# Side-chain swaps in a minibinder against a family I36 peptidase inhibitor

The target was a peptidase inhibitor family I36 protein from Fodinicola feengrottensis.

Target sequence: MRKGIYALLAASMAMALYAPALPAAAAPQPTRPQTVRPMDPDGLLWAYSDANFSGRSCSWGGDSAGWSSCGFNDVASSVRNNGYTGQYDAVRFFKDGNYSGPSMCLSRGDSWSNLANQRWSDGSNANDSISSHFWTHLCS

Starting binder sequence: DEDEMEEAYEEIIRKIASKKGKNAKAIMLAIKALEKYFAKLKKKKLTPKSLKKLLKFGAKLIKYIDKHPAKMNEKDEEAFEDFIESLFDEFQ

Structure prediction before any mutation:
């Protein structure tokens, strides 16, 4: 179904919300995304300082070579891939910065509510150890 | 078999991601290329040739990363992208 092609209330001058926003983009009630919930996609990777998606949080729409930029290097205890469906909608996490070290991969729509229950590719525990990530084509 | 393919795939990722001091974008591009190629191989019936192709594809990525400096300017990045395209052409 195509309608969502244009979850881009892209903005301003392009407020005509091109790509088929045929009723004037800004005037009539625009299509608004619903309030975000764990299962509703918002296009973001979410990380939380505590298990069960609790505590401080940080989110990314793109790649990050270093989670320290939002104060989350070696902090996360839970994560959620809330990305939109697309060609690069999986996330590969790395223990070290700059996409280095052991890795693990989380498919779109999935989450790990307690990283203490997950292992890096070298078998080590994933809790409080994620340092970088990028969006990728598939996990395996 | 498929288990051997997945094991080799993850080992190649580990080798690429173990390249300390290399350019982060190059590591990312190489892993993405490997993932795309692995997906392509899985669409076909897997054979011992498939495993050999995956290992060879991965080895060429690793060799390229090893030969290039930790810092990459725009010209270096374009060359790597061209190299990756040439790999897909070679490994059709």
């Amino acid at each position: 179904m195509r309608k969502g092609i244009y979850a881009l209330l892209a903005a301003s001058m392009a407020m005509a919300l091109y790509a088929p926003a045929l009723p004037a983009a800004a005037a009539p009630q625009p299509t608004r995304p619903q309030t975000v919930r764990p299962m509703d996609p918002d296009g973001l990777l979410w990380a939380y300082s505590d298990a069960n998606f609790s505590g401080r949080s940080c989110s990314w729409g793109g790649d990050s070579a270093g989670w320290s930029s939002c104060g989350f290097n070696d902090v996360a205890s839970s994560v959620r891939n809330n990305g939109y469906t697309g060609q690069y909608d999986a996330v590969r996490f790395f223990k070290d910065g700059n996409y280095s070290g052991p890795s693990m991969c989380l498919s779109r729509g999935d989450s790990w509510s307690n990283l203490a229950n997950q292992r890096w590719s070298d078998g080590s525990n994933a809790n409080d150890s994620i340092s970088s990530h990028f969006w990728t084509h598939l996990c395996s | 078999d498929e288990d051997e393919m997945e094991e080799a795939y993850e080992e190649i990722i580990r080798k690429i991601a173990s390249k300390k001091g290399k350019n982060a974008k190059a590591i990312m591009l190489a892993i993405k290329a490997l993932e795309k190629y692995f997906a392509k191989l899985k669409k076909k019936k897997l054979t011992p040739k498939s495993l050999k192709k995956l290992l060879k594809f991965g080895a060429k990525l690793i060799k390229y990363i090893d030969k290039h400096p930790a810092k990459m300017n725009e010209k270096d990045e374009e060359a790597f992208e061209d190299f990756i395209e040439s790999l897909f052409d070679e490994f059709q």

All structures and binding outcomes described here were computed, and none was measured.

1. The first variant swapped the binder's E to D at position 10, A to P at position 24 and E to Q at position 35. It was predicted to diminish binding relative to the starting design, which remained the running best. E10, on the binder's first helix, and E35, on its second, had both formed salt bridges with the target's R92, while A24 had rested against the target's N98 and Y99. The variant could not be placed reliably. Shortening one acid and neutralizing the other may have loosened the hold on R92.

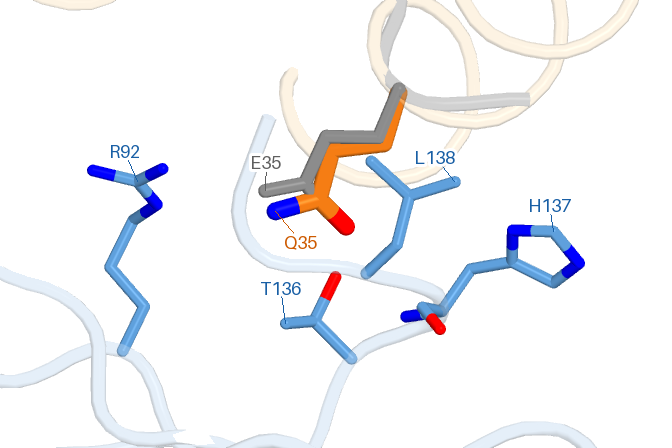
E to Q at position 35, overlaid on the earlier pose, with the old side chain gray, the new one orange and target residues R92 and T136 blue. Here and below, any dashes link polar atoms that lie close in one sampled model; a bond that most other predictions lack is treated as absent in the text.

2. Swapping R to E at position 14, A to L at position 17 and E to R at position 35 was also predicted to diminish binding. The binder's R14 had made no lasting contact, but its A17 had sat against the target's F94 and S100, with a backbone hydrogen bond to G101. No dependable complex emerged. Leucine may have crowded that close approach, and arginine at 35 would have faced the like charge of the target's R92.

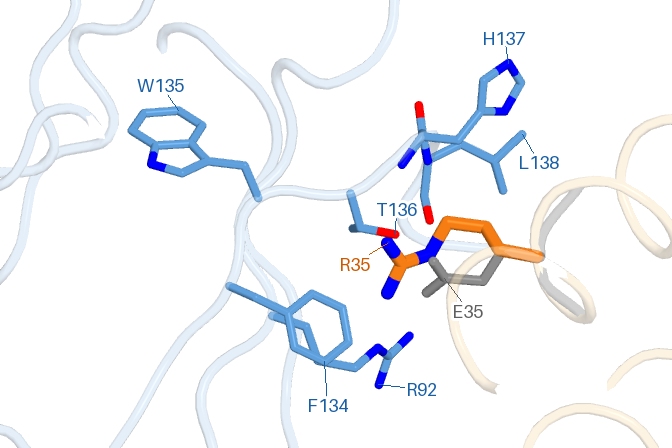
E to R at position 35, overlaid on the earlier pose near target residues R92 and T136.

3. The next variant combined M to K at position 28, A to G at position 30 and E to D at position 35. Predicted binding was essentially unchanged, and the swaps were not kept. K28 preserved methionine's packing against the target's Y99 and F134 and added a salt bridge to its D63. The shorter D35 still hydrogen-bonded to the target's T136 but lost the bridge to R92, and position 30 had no steady contact either way. Gains, including a few elsewhere, may have offset losses.

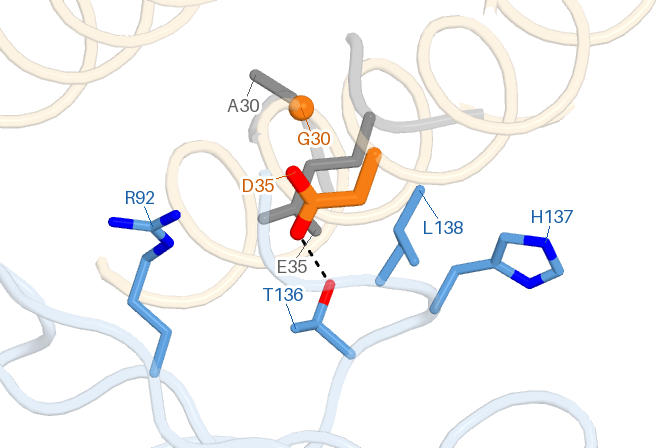
E to D at position 35 and A to G at position 30, with target residues R92 and T136.

4. A to Y at position 24, paired with M to A at position 28, was predicted to diminish binding. Both original residues had touched the target's Y99, and M28 had also reached its F134. The variant's placement was uncertain, but tyrosine may have been too bulky beside the target loop, and alanine too small to cover the aromatic rings.

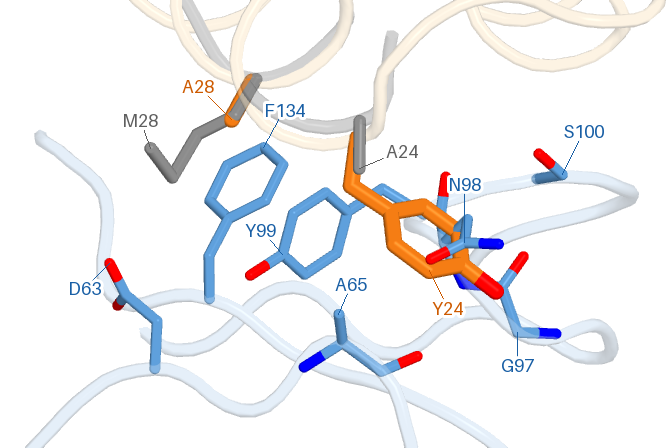
A to Y at position 24 and M to A at position 28, overlaid on the earlier pose near target residues N98, Y99 and F134.

5. With A to L at position 17 and K to R at position 32, predicted binding diminished. K32 had lain against the target's F134 and hydrogen-bonded to the backbone of its W135. Arginine keeps the charge but has a broader tip, and there was no trustworthy pose to show whether it fitted. Leucine at 17 had now appeared in two setbacks, though never alone.

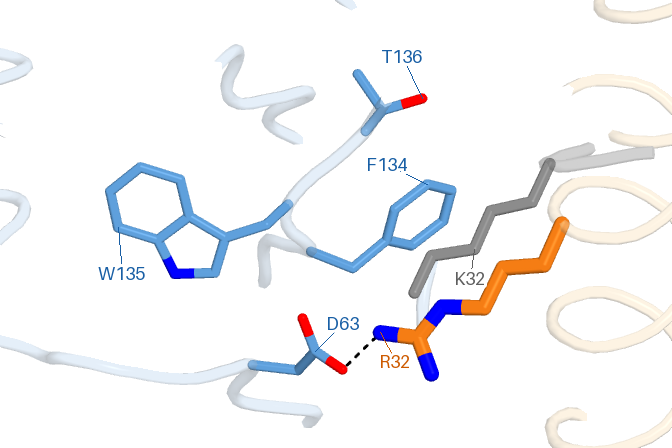
K to R at position 32, with target residues D63, F134 and W135.

6. A variant carrying A to E at position 24 and M to L at position 28 was predicted to diminish binding, so the starting design stood. It found no well-defined position on the target. Glutamate brought bulk and charge to the site beside the target's N98 and Y99, while branched leucine may have followed the rings of Y99 and F134 less well than flexible methionine.

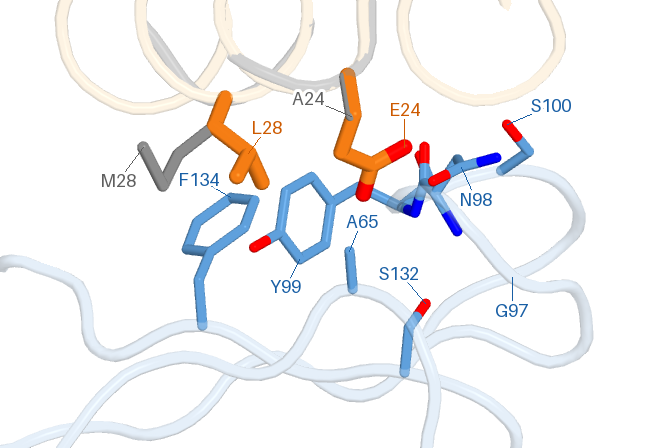
M to L at position 28 and A to E at position 24, overlaid on the earlier pose near target residues N98, Y99 and F134.

7. Together, A to P at position 24 and E to D at position 35 were predicted to boost binding, and this variant became the running best. P24 packed against the target's N98 and Y99 as alanine had, and D35 kept both the salt bridge to its R92 and the hydrogen bond to its T136. Elsewhere, the binder's Y9 gained a hydrogen bond to R92, and its K36 met the target's H137. A rigid proline and a shorter acid may have seated the second helix better. Each had already appeared in a discarded variant, which shows how companion swaps can change a result.

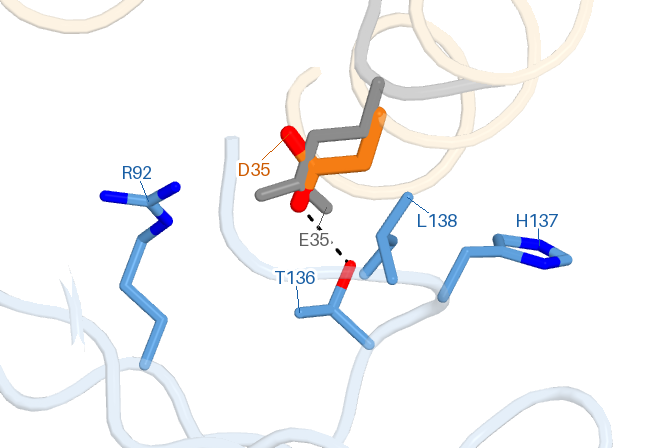
E to D at position 35, with target residues R92, T136 and H137.

8. Swapping E to Q at position 10, I to M at position 13 and K to E at position 32 was predicted to diminish binding sharply. In the running best, E10 hydrogen-bonded to the target's S140, I13 grazed its R92 and S103, and K32 formed a salt bridge with its D63. No reliable pose was found, but turning that last attraction into repulsion was a plausible cause.

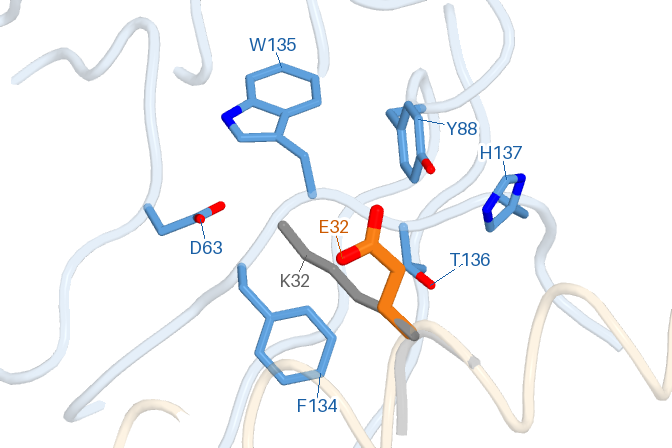
K to E at position 32, overlaid on the earlier pose near target residues D63, F134 and W135.

9. E to M at position 7, I to F at position 27 and M to E at position 28 came next, and greatly diminished predicted binding. E7 had no steady partner, I27 had leaned on the target's Y99, and M28 had lain against its D63, Y99 and F134. The complex was too uncertain to read. Glutamate at 28 would have put an acid beside an acid, and phenylalanine may have crowded Y99.

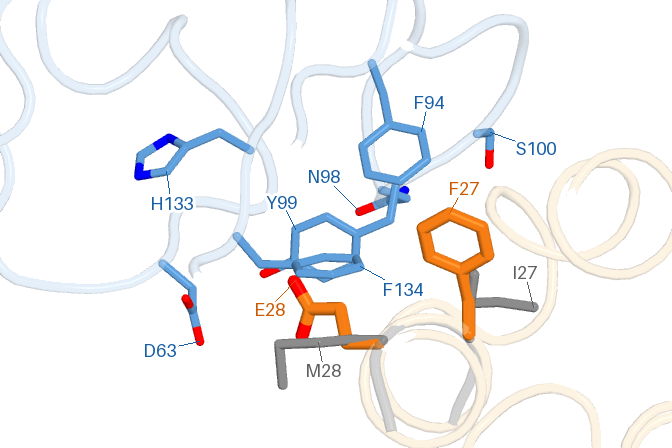
M to E at position 28 and I to F at position 27, overlaid on the earlier pose near target residues D63, Y99 and F134.

10. The variant with E to I at position 6, E to R at position 10 and M to A at position 28 was predicted to diminish binding severely. Both glutamates had hydrogen-bonded to S140, the target's last residue. With no credible pose, the loss could not be apportioned, but the swaps may have weakened two areas at once: that chain end and the aromatic patch under the binder's M28.

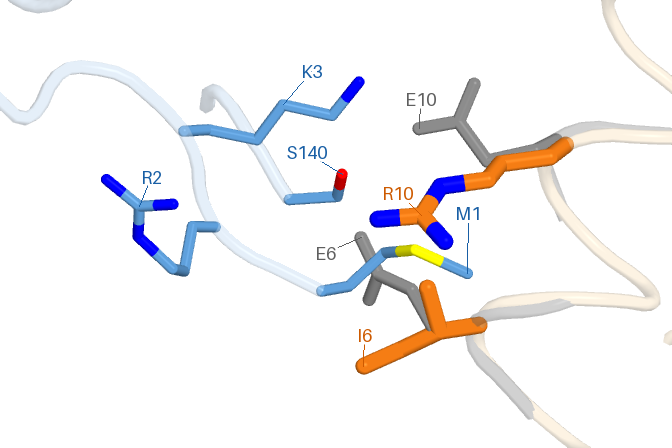
E to R at position 10 and E to I at position 6, overlaid on the earlier pose near target residues R2, K3 and S140.

11. A single swap, I to V at position 31, was predicted to diminish binding. Isoleucine had spanned F94 and F134, both on target strands, whereas valine reached only F134. Valine is just one carbon smaller, so this hydrophobic site appeared to need the extra reach, and isoleucine stayed.

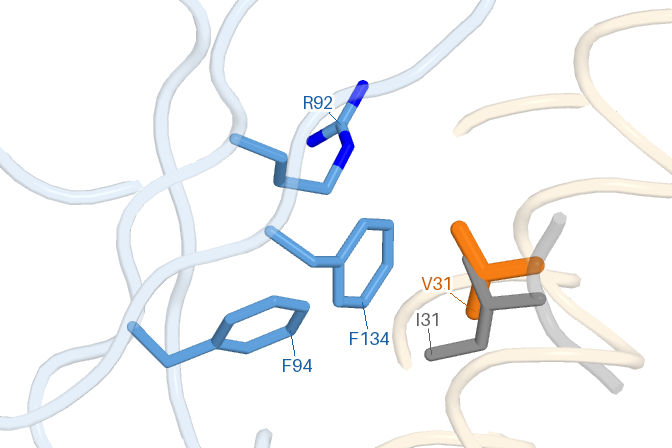
I to V at position 31, with target residues R92, F94 and F134.

12. On its own, K to Q at position 32 boosted predicted binding and was carried into the running best. Glutamine gave up the salt bridge to the target's D63, but kept the hydrogen bond to the W135 backbone and packed against the target's Y88 and T136 as well as F134. The positive charge was evidently dispensable here, perhaps because the neutral amide fitted more closely.

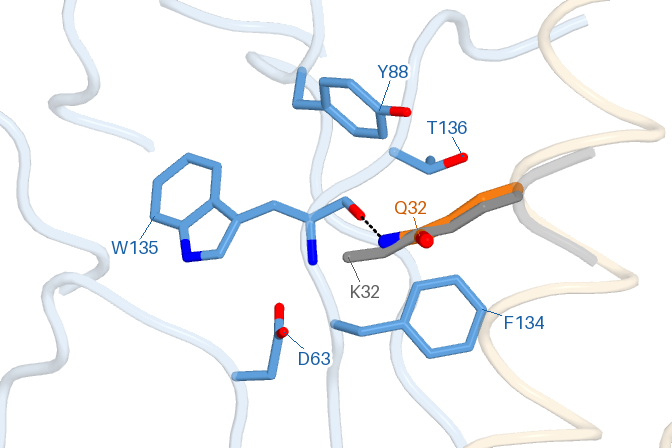
K to Q at position 32, with target residues D63, Y88, F134 and W135.

13. Changing I to R at position 27 was predicted to diminish binding greatly. In the running best, I27 only brushed the target's Y99, so direct contacts did not explain so large a loss. The variant had no settled pose. A long, charged side chain may have disturbed the binder's own packing or obstructed its approach.

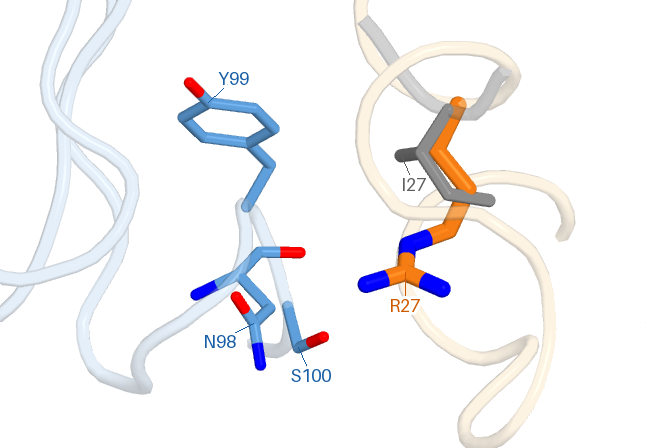
I to R at position 27, overlaid on the earlier pose near target residues N98, Y99 and S100.

14. M to R at position 28 left predicted binding about level, and methionine was retained. Like lysine in variant 3, arginine packed against the target's Y99 and F134 and formed a salt bridge with its D63. The long stem probably stood in for methionine, while the bridge may only have repaid the cost of drawing charges out of water.

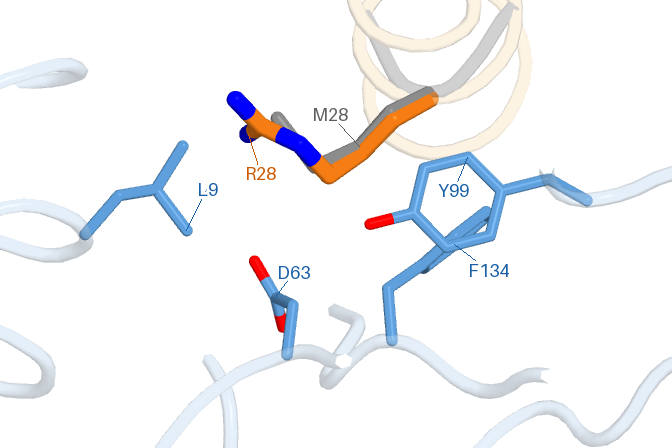
M to R at position 28, with the old binder overlaid on the new pose near target residues D63, Y99 and F134.

15. Three swaps, E to S at position 6, A to V at position 17 and D to A at position 35, were predicted to diminish binding steeply. E6 had no stable contact at this stage, making the other two likelier causes, although the variant could not be positioned with confidence. Valine may have pushed apart the backbone hydrogen bond to the target's G101, and alanine could not replace aspartate's polar bonds to the target's R92 and T136.

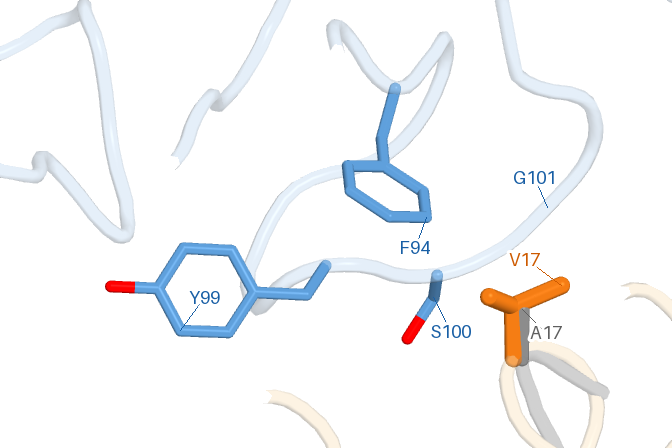
A to V at position 17, overlaid on the earlier pose near target residues F94 and G101.

16. Y to K at position 9, Q to K at position 32 and F to Y at position 38 were predicted to boost binding strongly, and all three entered the running best. K9 exchanged tyrosine's contacts with the target's R92 and S140 for a hydrogen bond to the backbone of its C139, despite lying near the positive R92. K32 restored the bridge to the target's D63, and Y38 reached its L138 as well as S140. R92 lost its bridge to the binder's D35 but gained one to E10, plus packing from I13, while the binder's E6 settled against S140. Since lysine at 32 had fared worse than glutamine in variant 12, the gain may have come from the other swaps or from the combination.

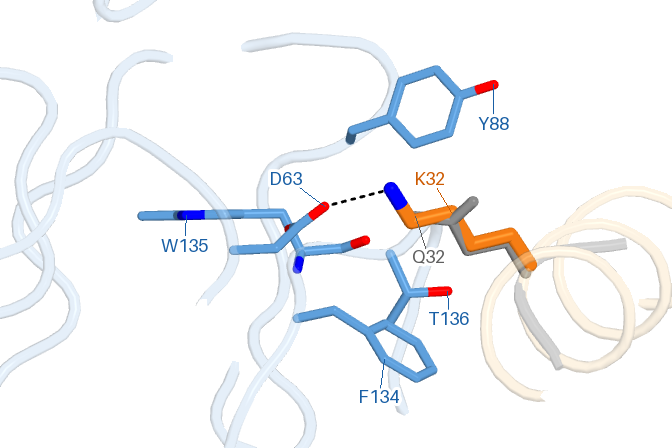
Q to K at position 32, with target residues D63, Y88, F134 and W135.

17. After a swap of K to P at position 32, predicted binding diminished drastically. Lysine had engaged the target's D63, Y88, F134 and W135, and no convincing complex formed with proline in its place. Proline can supply neither the salt bridge nor the hydrogen bond. It probably also distorted the middle of the second helix, whereas P24 lay near the helix's start, where proline is more easily accommodated.

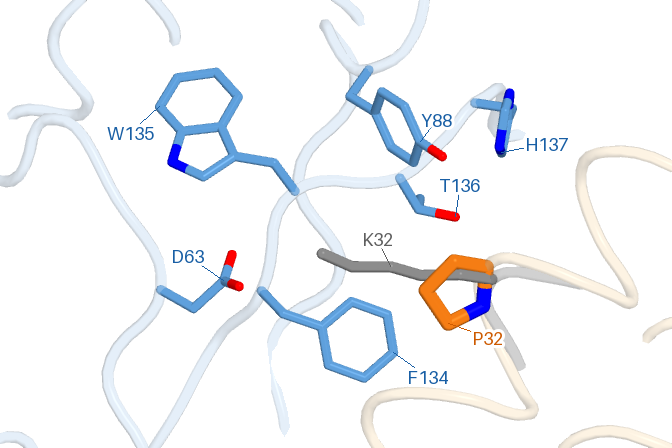
K to P at position 32, overlaid on the earlier pose near target residues D63, Y88, F134 and W135.

18. Pairing E to R at position 10 with K to Q at position 42 was predicted to diminish binding by a wide margin. R10 lost the salt bridge to the target's R92, and Q42 merely skimmed its S140, whose backbone lysine had hydrogen-bonded. The binder's E6, I13 and Y38 also lost packing, and a renewed bridge from D35 to R92 did not compensate. Charge reversal near R92 and a looser hold on the target's tail could both have contributed.

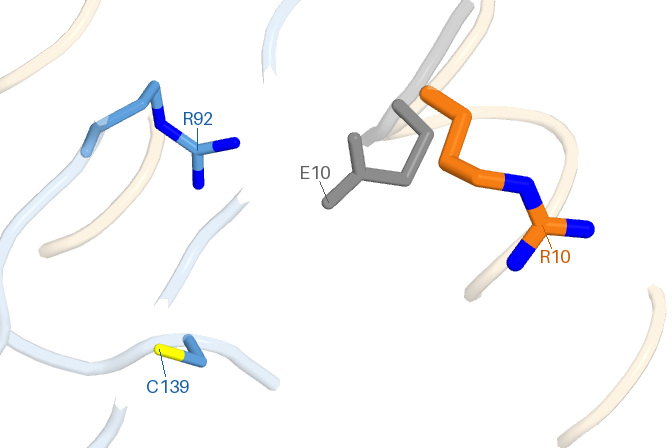
E to R at position 10, with target residues R92 and C139.

19. D to S at position 35, made alone, was predicted to diminish binding heavily and was not kept. Aspartate had hydrogen-bonded to the target's T136, whereas serine made only glancing contact with T136, H137 and L138. The binder's E6, Y38 and K42 also lost contacts with the target's tail. D35 had no bridge to R92 in the running best, so its bond to T136 may have been what held this region in place.

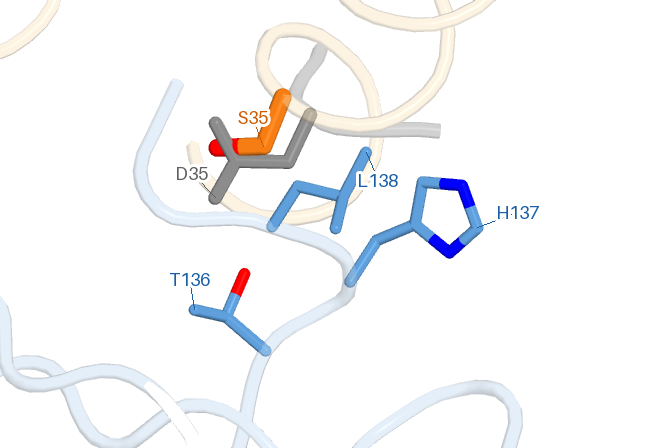
D to S at position 35, with target residues T136, H137 and L138.

Variant 16 was the best design overall, with a confidently modelled interface and far better predicted binding than the start. It carried Y to K at position 9, A to P at position 24, E to D at position 35 and F to Y at position 38, with position 32 back at lysine.

Final binder sequence: DEDEMEEAKEEIIRKIASKKGKNPKAIMLAIKALDKYYAKLKKKKLTPKSLKKLLKFGAKLIKYIDKHPAKMNEKDEEAFEDFIESLFDEFQ

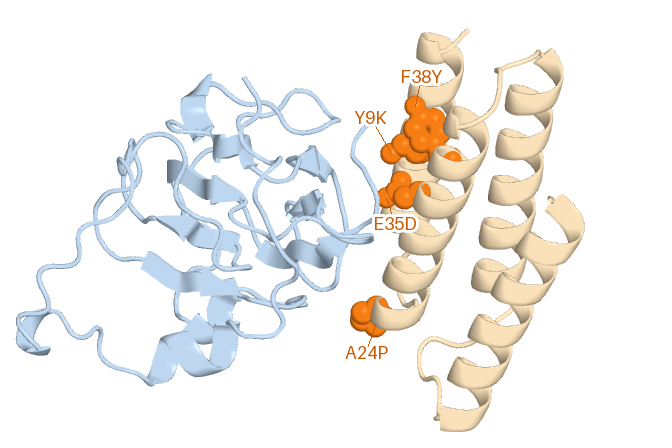
The whole final complex, with the target pale blue, the binder pale orange and the side chains that differ from the start as orange spheres.

The predictions favored a binder that covered the target's aromatic F94, Y99 and F134, using isoleucine at position 31 and a long, flexible side chain at 28, where methionine and arginine did about equally well. At binder position 32, they favored lysine or glutamine, each able to lie against F134 and hydrogen-bond to the target's W135 backbone. At 35, they favored an acid bonded to the target's T136. Evidence from combined swaps also supported an acid at 10 facing the target's R92, alanine at 17, compact proline or alanine at 24, and the binder's K9, Y38 and K42 along the target's tail.

The clearest things to avoid, each predicted to diminish binding on its own, were valine at 31, serine at 35, arginine at 27 and proline at 32. Larger side chains at 17, arginine at 10 or 35, alanine at 28, and acids at 28 or 32 near the target's D63 were also disfavored, though only ever tested alongside other swaps.